Target, UPF0201 protein GKC02_04435 from Archaea: MPQVTVRVSCFPTEDPEKVKQAILNIFPGSAFEKGETGYFAKTTSLERFKEVLRDLRILDTARTRLLKGREGNRTAFALNKQVAYVGKVSFVEERLALGSIDVVIDDVELGAVIDDIAPKTVDGEIP

Starting nanobody, numbered sequentially along its chain: EVQLVESGGGVVQPGGSLRLSCVASRISKGPHVLAWYRQTPGNQRDWLATIFTGKQAFYADSVKGRFTVSRDNAKNTVYLQMNSLRPEDTALYYCRDEFPLYWGQGTLVTVSS

The predicted pose of the binder on its target:
Amino acid sequence: MPQVTVRVSCFPTEDPEKVKQAILNIFPGSAFEKGETGYFAKTTSLERFKEVLRDLRILDTARTRLLKGREGNRTAFALNKQVAYVGKVSFVEERLALGSIDVVIDDVELGAVIDDIAPKTVDGEIP
Amino acid sequence: EVQLVESGGGVVQPGGSLRLSCVASRISKGPHVLAWYRQTPGNQRDWLATIFTGKQAFYADSVKGRFTVSRDNAKNTVYLQMNSLRPEDTALYYCRDEFPLYWGQGTLVTVSS
Repeated sequence: MPQVTVRVSCFPTEDPEKVKQAILNIFPGSAFEKGETGYFAKTTSLERFKEVLRDLRILDTARTRLLKGREGNRTAFALNKQVAYVGKVSFVEERLALGSIDVVIDDVELGAVIDDIAPKTVDGEIP
Repeated sequence: EVQLVESGGGVVQPGGSLRLSCVASRISKGPHVLAWYRQTPGNQRDWLATIFTGKQAFYADSVKGRFTVSRDNAKNTVYLQMNSLRPEDTALYYCRDEFPLYWGQGTLVTVSS
């Protein structure tokens, strides 16, 4: 069962409920803990994340990012907070002082998890 | 620069217990999500447990009910209490902050008769 760990910044001028909603739009059912500068979250579900990637037709980009962040049975990547608030996914390539949703996925069969989330496509279609 | 030092490994009989420690040095202010991983020879490092700064803990199914993670925030130390140890728990055990990149040397646990 995949383990998803999330960290998100929440600046003093941001609405904490909107920041939490951005996470829930992509990872519904997450358990939250307030941190000093934002929130941490944990979930075992990737189903909504998977659906959004397909709806946006960004499986190739997602696969590239999941593989780029991979170290063994763990992968790490970052998502845009404002895009997540509207229920969409945009990967952040550089972690500058812009704030992001940082995500880690752990699974003993991570290769299969990545293939399920973001399978290879042929001419923009899943074979 | 954060340094994580694992200790407490050793040799123990099946059914025994062992407590691992992970001391984080040079941690800047702010909360950290710390996790335990283990690696058997020829295999990848596998996630075991995560603990939030507020002490909420999460466990892999393979160790749930046998392992307990805890933390002492004043000492920047995380503990892994391992009970009912089995030969398949023999591994190098690592402590890691989930969002920086560094691995330590690990601490070896051997479970054998």

All structures and effects on binding described here are computed predictions, not measurements.

## Mutant 1

The binder's Val33, in CDR1, packs against the target's Phe40. What does Val33→Met do?

Prediction: The mutant ranks far worse than the starting design, with no reliable binding arrangement. Methionine is also hydrophobic, but may be too long for this space.

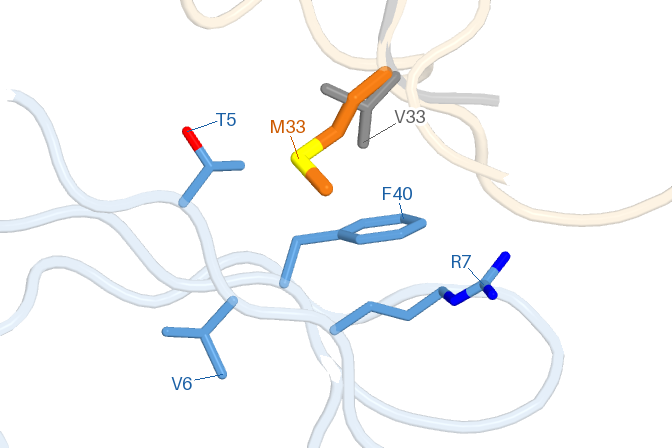
Val33→Met overlaid on the parent's pose near target Phe40, with the old side chain gray, the new one orange and target residues blue. Throughout, dashed lines are the polar contacts of just the one model drawn; the text counts only contacts that most of the models share.

## Mutant 2

Thr53, in the binder's CDR2, only grazes target Glu33. How does Thr53→Pro fare?

Prediction: It ranks better and becomes the parent sequence. Pro53 packs against target Phe40, and binder Gln56 gains a hydrogen bond to the target's Phe32 backbone, while CDR1 loses its contacts with target Gly35 and Glu36. Proline probably stiffens the loop and offers the aromatic ring a nonpolar partner.

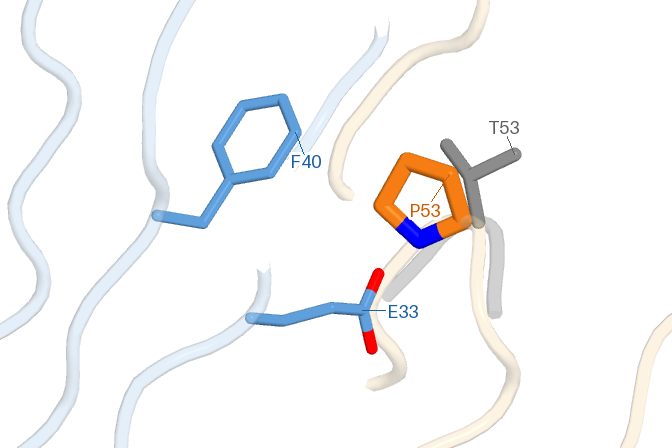
Thr53→Pro with target Glu33 and Phe40.

## Mutant 3

Binder Phe52 rests on target Glu33, Phe40, Ala41 and Lys42. In CDR3, Arg96 forms a salt bridge with target Glu71 and lies against the like-charged Arg74. What follows from Phe52→Thr with Arg96→Asp?

Prediction: The pair ranks far worse, and the complex cannot be placed with confidence. Losing a broad aromatic contact could be responsible, as could putting an acid near Glu71.

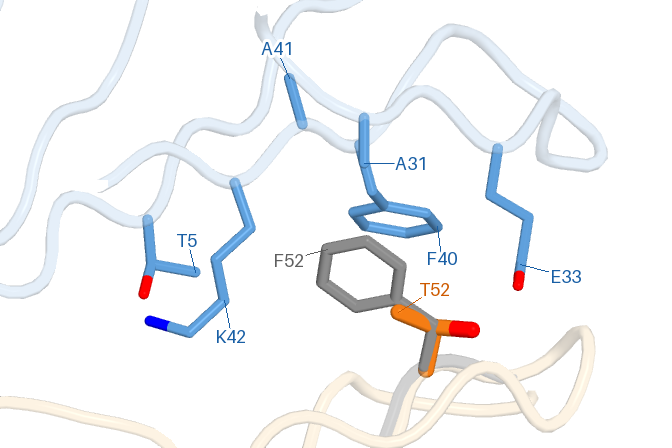
Phe52→Thr overlaid on the parent's pose near target Glu33, Phe40, Ala41 and Lys42.

## Mutant 4

What if binder Arg96, between target Glu71 and Arg74, is made neutral by Arg96→Gln?

Prediction: The ranking is about the same, and the parent sequence stays. Gln96 only brushes Arg74. Binder Arg45 now pairs with Glu71, though Trp103 loses its hydrogen bond there. The replacement salt bridge and reduced repulsion may offset the losses.

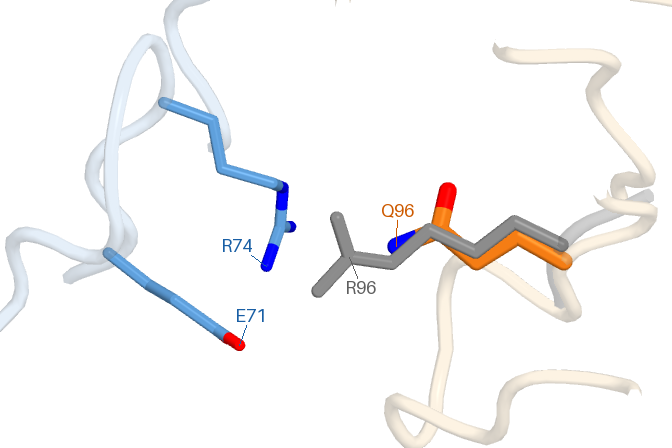
Arg96→Gln with target Glu71 and Arg74.

## Mutant 5

Threonine resembles valine in shape. What does Val33→Thr do at the binder's contact with target Phe40?

Prediction: This mutant ranks far worse and finds no dependable pose. Together with the methionine result, that suggests the site needs a side chain both compact and nonpolar.

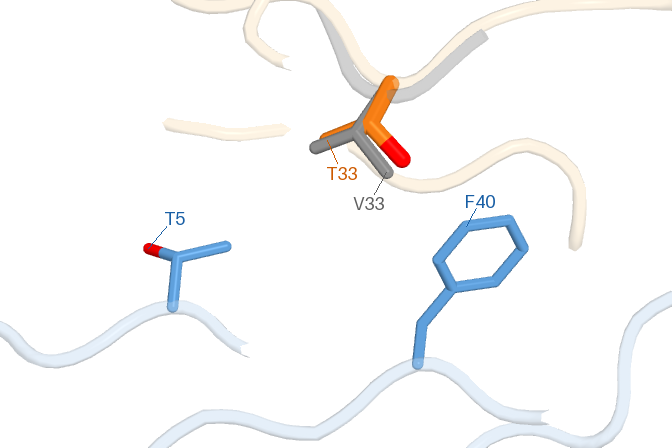
Val33→Thr overlaid on the parent's pose near target Thr5 and Phe40.

## Mutant 6

In the binder's CDR2, Thr50 touches target Lys42, and the Gly54 backbone hydrogen-bonds to target Glu33. What comes of Thr50→Ala with Gly54→Arg?

Prediction: The combination ranks worse. Arg54 keeps the backbone bond, packs on Glu33 and Lys34, and bonds to the Lys34 backbone, but Ala50 makes no lasting contact. Lost packing at 50 or lost glycine flexibility at 54 may outweigh these additions.

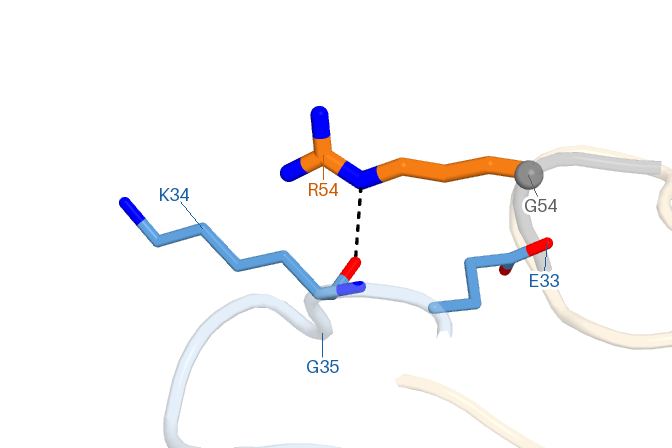
Gly54→Arg with target Glu33, Lys34 and Gly35.

## Mutant 7

Binder Pro31 now has no stable contact, while Gln56 hydrogen-bonds to the target's Phe32 backbone. How do Pro31→Asn and Gln56→Ser perform together?

Prediction: They rank better, and both enter the parent sequence. Asn31 lightly touches target Glu36, Thr37 and Phe40, and Ser56 bonds to Glu33 through both backbone and side chain. Binder Arg45 also pairs with target Glu71, and Phe52 reaches target Thr5. The short serine plausibly suits this strand, though neither mutation is tested alone.

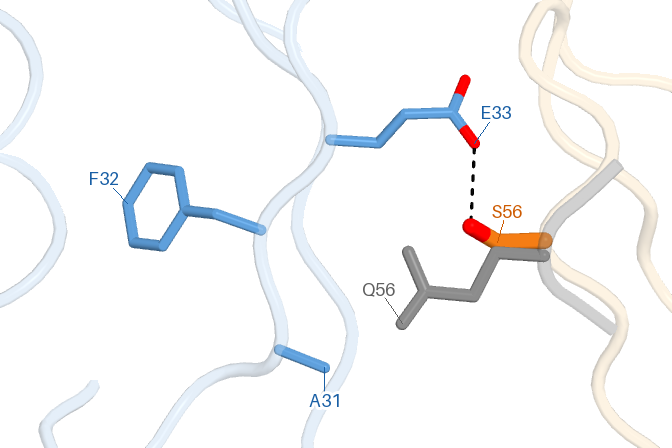
Gln56→Ser with target Ala31, Phe32 and Glu33.

## Mutant 8

Binder Phe58, in CDR2, packs on target Lys42. Glu98, in CDR3, forms a salt bridge with target Arg74 but sits near the acidic Asp106. What do Phe58→Met and Glu98→Thr bring?

Prediction: The result ranks worse. Met58 still touches Lys42, while Thr98 packs on target Thr5 and Val104 and makes a backbone hydrogen bond to Arg74. The salt bridge goes, and binder Phe52 loses target Ala41. Either mutation could carry the cost.

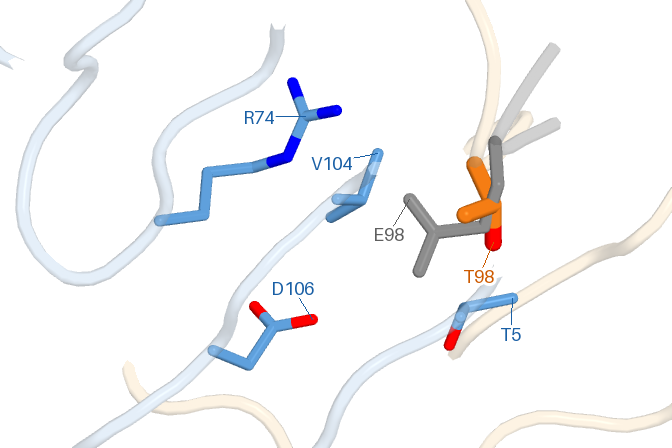
Glu98→Thr with target Thr5, Arg74, Val104 and Asp106.

## Mutant 9

Binder Phe99, in CDR3, covers target Thr5, Val6, Arg7, Asp102 and Val104, and its backbone bonds to Arg7. What happens when Phe99→His joins Phe58→Met at the Lys42 contact?

Prediction: Far worse is how this pair ranks, with no trustworthy pose. The smaller, more polar histidine may cover these strands poorly, but Met58 could contribute too.

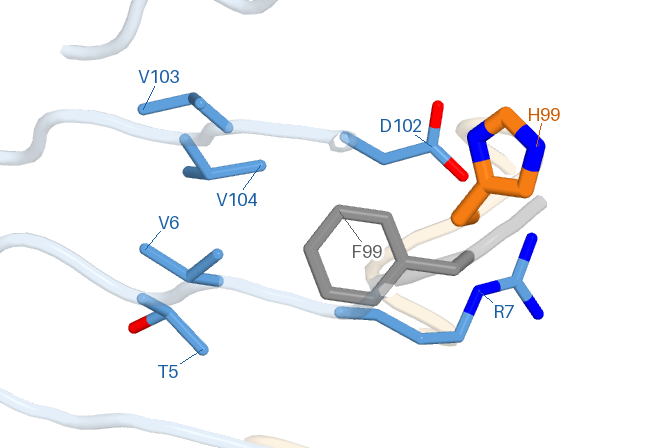
Phe99→His overlaid on the parent's pose near target Thr5, Arg7, Asp102 and Val104.

## Mutant 10

Binder Glu98 pairs with target Arg74, and Phe99 lies across the Thr5 and Val104 strands. What about Glu98→Leu with Phe99→Trp?

Prediction: This mutant ranks better and is the new parent sequence. Leu98 packs on Thr5. Trp99 keeps the earlier packing and adds target Val103, though the backbone bond to Arg7 is lost. Binder Asp46 gains target Val108, while Arg45 loses its salt bridge. Broader nonpolar coverage and removal of an acid near Asp106 may both help.

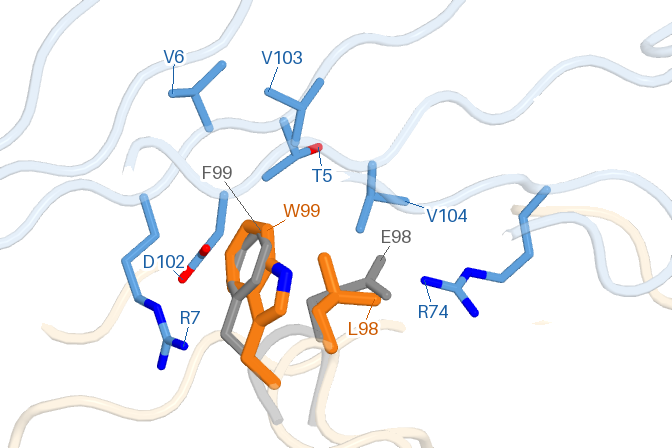
Phe99→Trp and Glu98→Leu with target Thr5, Arg7, Arg74, Val103 and Val104.

## Mutant 11

Binder Leu34, in CDR1, has no consistent target contact, whereas Trp99 spans the Thr5 and Val104 strands. How do Leu34→Met and Trp99→Phe compare?

Prediction: Together they rank worse. Met34 also stays off the target. Phe99 touches the same residues as tryptophan and regains the Arg7 bond, while binder Asp46 loses target Val108. These contacts offer little explanation.

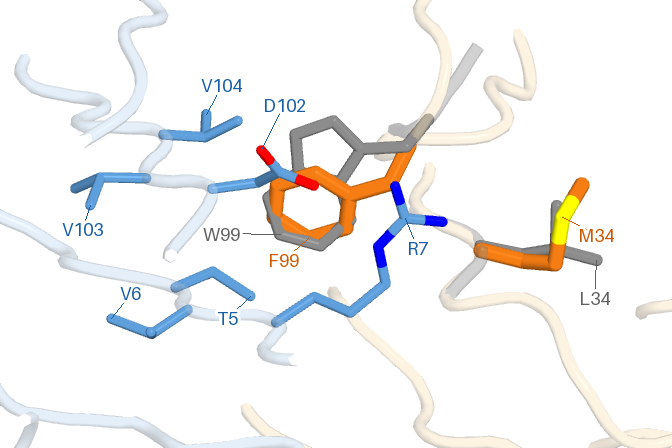
Trp99→Phe, made alongside Leu34→Met, with target Thr5, Arg7, Val103 and Val104.

## Mutant 12

What does Trp99→Phe do alone on those same target strands?

Prediction: It ranks worse. Binder Phe99 regains the backbone bond to target Arg7 but misses Val103. This isolates a benefit of tryptophan, probably from its larger surface.

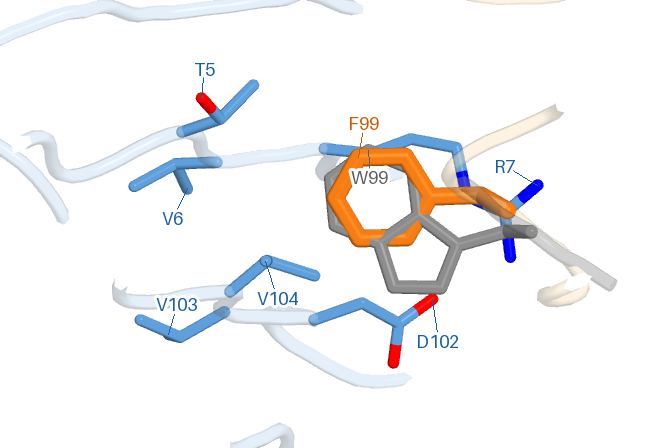
Trp99→Phe with target Thr5, Arg7, Val103 and Val104.

## Mutant 13

Binder Phe58 contacts target Lys42, and Leu98 contacts target Thr5. Where do Phe58→Met and Leu98→Thr lead?

Prediction: The mutant ranks far worse than the parent sequence. Met58 touches target Gln3 and Lys42, while Thr98 exchanges Thr5 for Val104 and a backbone bond to Arg74. Binder Phe52 loses target Ala41 and Asp46 loses Val108, hinting at a poorer overall fit that cannot be pinned on either mutation.

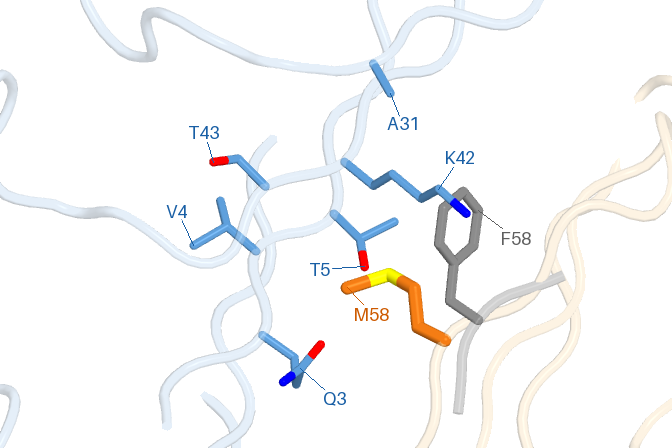
Phe58→Met with target Gln3, Thr5, Ala31 and Lys42.

## Mutant 14

What if Phe58→Met, at target Lys42, accompanies Trp99→Phe, over target Thr5 and Val104?

Prediction: The pair ranks far worse. Both new residues still touch the target, but contacts with its Ala41, Val103 and Val108 disappear, as does binder Ser56's backbone bond to Glu33. The drop exceeds that of Trp99→Phe alone, suggesting Met58 adds a penalty.

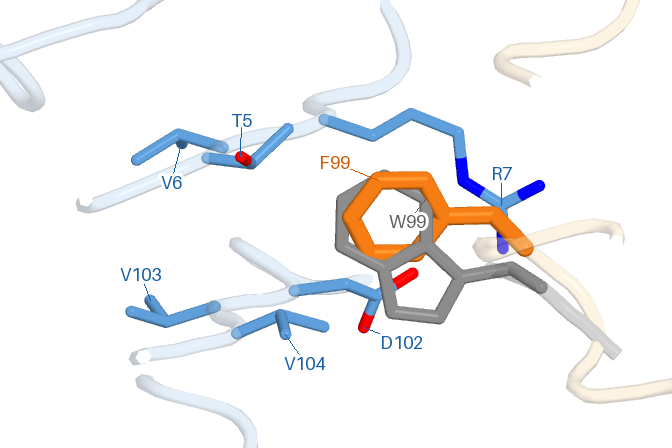
Trp99→Phe, made alongside Phe58→Met, with target Thr5, Arg7 and Val104.

## Mutant 15

Lys55, in the binder's CDR2, just skims target Glu33. What is the effect of Lys55→Gly?

Prediction: The ranking hardly moves, so lysine stays. Gly55 makes a backbone hydrogen bond to Glu33, and the lysine side chain appears dispensable.

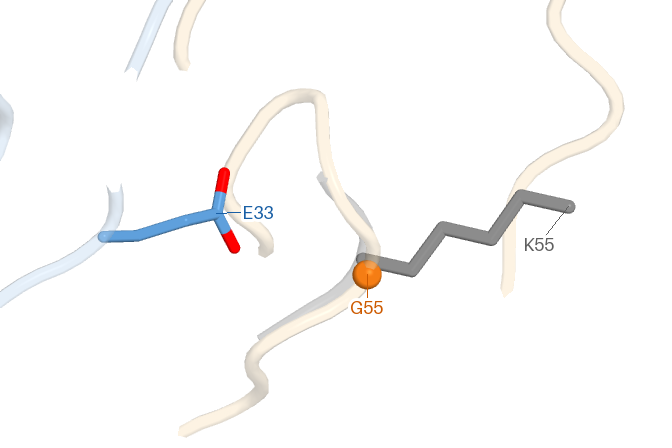
Lys55→Gly with target Glu33.

## Mutant 16

Ala57, also in the binder's CDR2, makes no regular contact. What does Ala57→Thr do?

Prediction: It ranks level with the parent sequence and is not kept. Thr57 likewise stays clear of the target, which probably explains the tolerance.

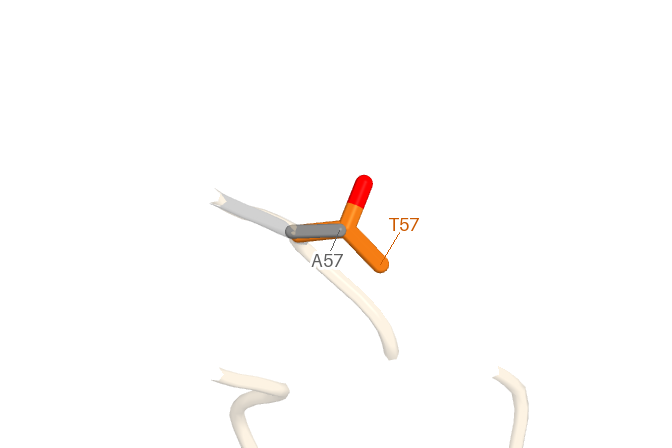
Ala57→Thr, with no target residue close enough to be drawn.

## Mutant 17

Binder Leu98 packs against target Thr5. How does Leu98→Pro fare?

Prediction: The rank is essentially unchanged, and leucine remains. The pose shifts, with Pro98 making a backbone bond to target Arg74 and the binder's framework Tyr37 leaving Asp106 for Arg74. One set of contacts seems to compensate for another.

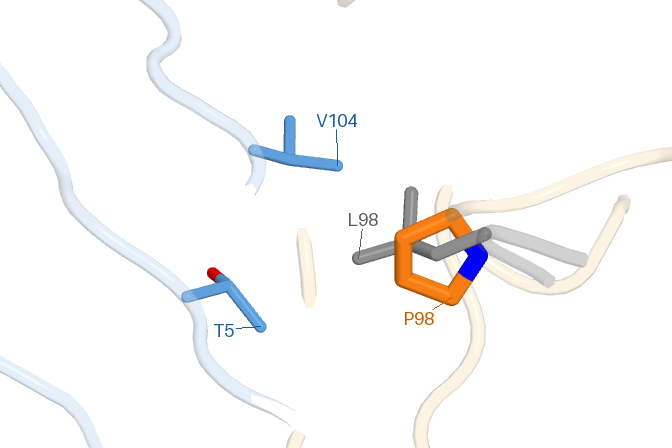
Leu98→Pro with target Thr5 and Val104.

## Mutant 18

What does Phe58→Met do by itself at the binder's contact with target Lys42?

Prediction: Alone, it ranks worse. Met58 keeps Lys42, but binder Phe52 loses target Ala41, Asp46 loses Val108, and Ser56 loses its backbone bond to Glu33. Every confidently placed Met58 mutant lacks the Ala41 contact, so the rigid ring may help position CDR2.

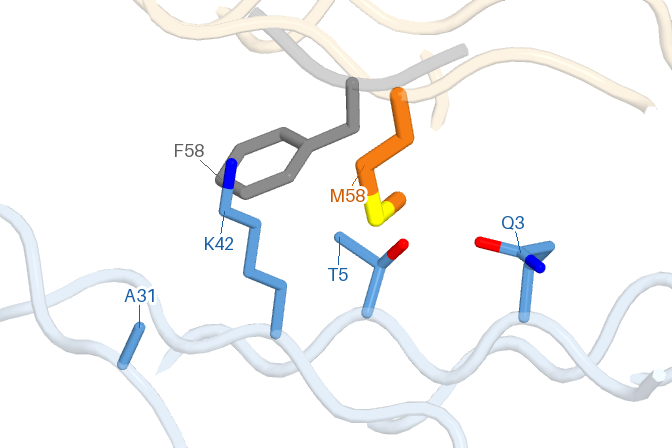
Phe58→Met with target Gln3, Thr5, Ala31 and Lys42.

## Mutant 19

Binder Trp99 covers target Thr5 to Arg7 and Asp102 to Val104. What results from Trp99→Gln?

Prediction: This mutant ranks worse. Gln99 hydrogen-bonds to Asp102 and packs only there. Binder Tyr37 and Arg45 gain polar contacts with target Arg74 and Glu71, respectively, but these apparently cannot replace the broad aromatic packing.

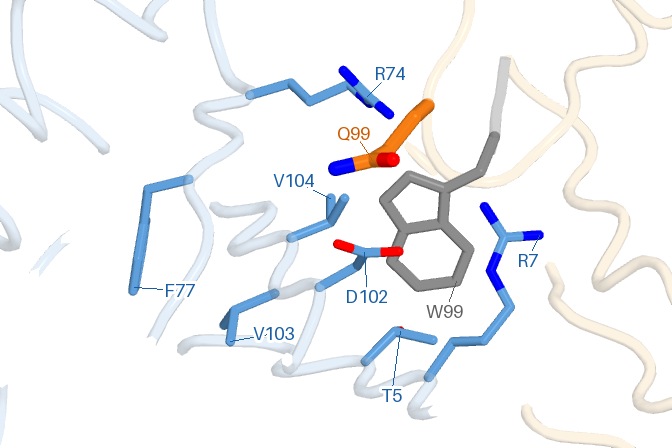
Trp99→Gln with target Thr5, Arg7, Arg74, Asp102 and Val104.

## The final design

Mutant 10 is the best overall, carrying Pro31→Asn, Thr53→Pro, Gln56→Ser, Glu98→Leu and Phe99→Trp. It ranks far better than the starting design, and its interface is predicted with confidence.

Final sequence: EVQLVESGGGVVQPGGSLRLSCVASRISKGNHVLAWYRQTPGNQRDWLATIFPGKSAFYADSVKGRFTVSRDNAKNTVYLQMNSLRPEDTALYYCRDLWPLYWGQGTLVTVSS

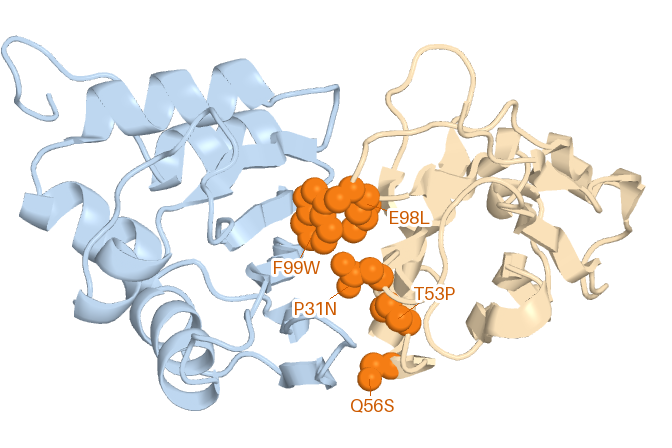
The final complex, with the target pale blue, the binder pale orange and side chains that differ from the start as orange spheres.

## What this target wants

The predictions favor nonpolar coverage of the target's strands. Binder position 99 does best with a large aromatic over Thr5 to Arg7 and Asp102 to Val104, with tryptophan ahead of phenylalanine and glutamine. Around target Phe40 and Lys42, the favored binder residues are compact Val33, rigid Pro53 and aromatic Phe58, alongside Phe52, which is never changed alone.

Polar contacts border this packing. Binder Gly54 and Ser56 hydrogen-bond to target Glu33, while the untested framework residues Tyr37, Asp46 and Trp103 bond to target Asp106, Asn73 and Glu71, respectively. The binder tolerates glycine at 55, threonine at 57, glutamine at 96 and proline at 98, so neither CDR3 salt bridge appears essential.

The predictions argue against a longer or polar side chain at binder position 33, methionine at 58, and a smaller or more polar residue at 99.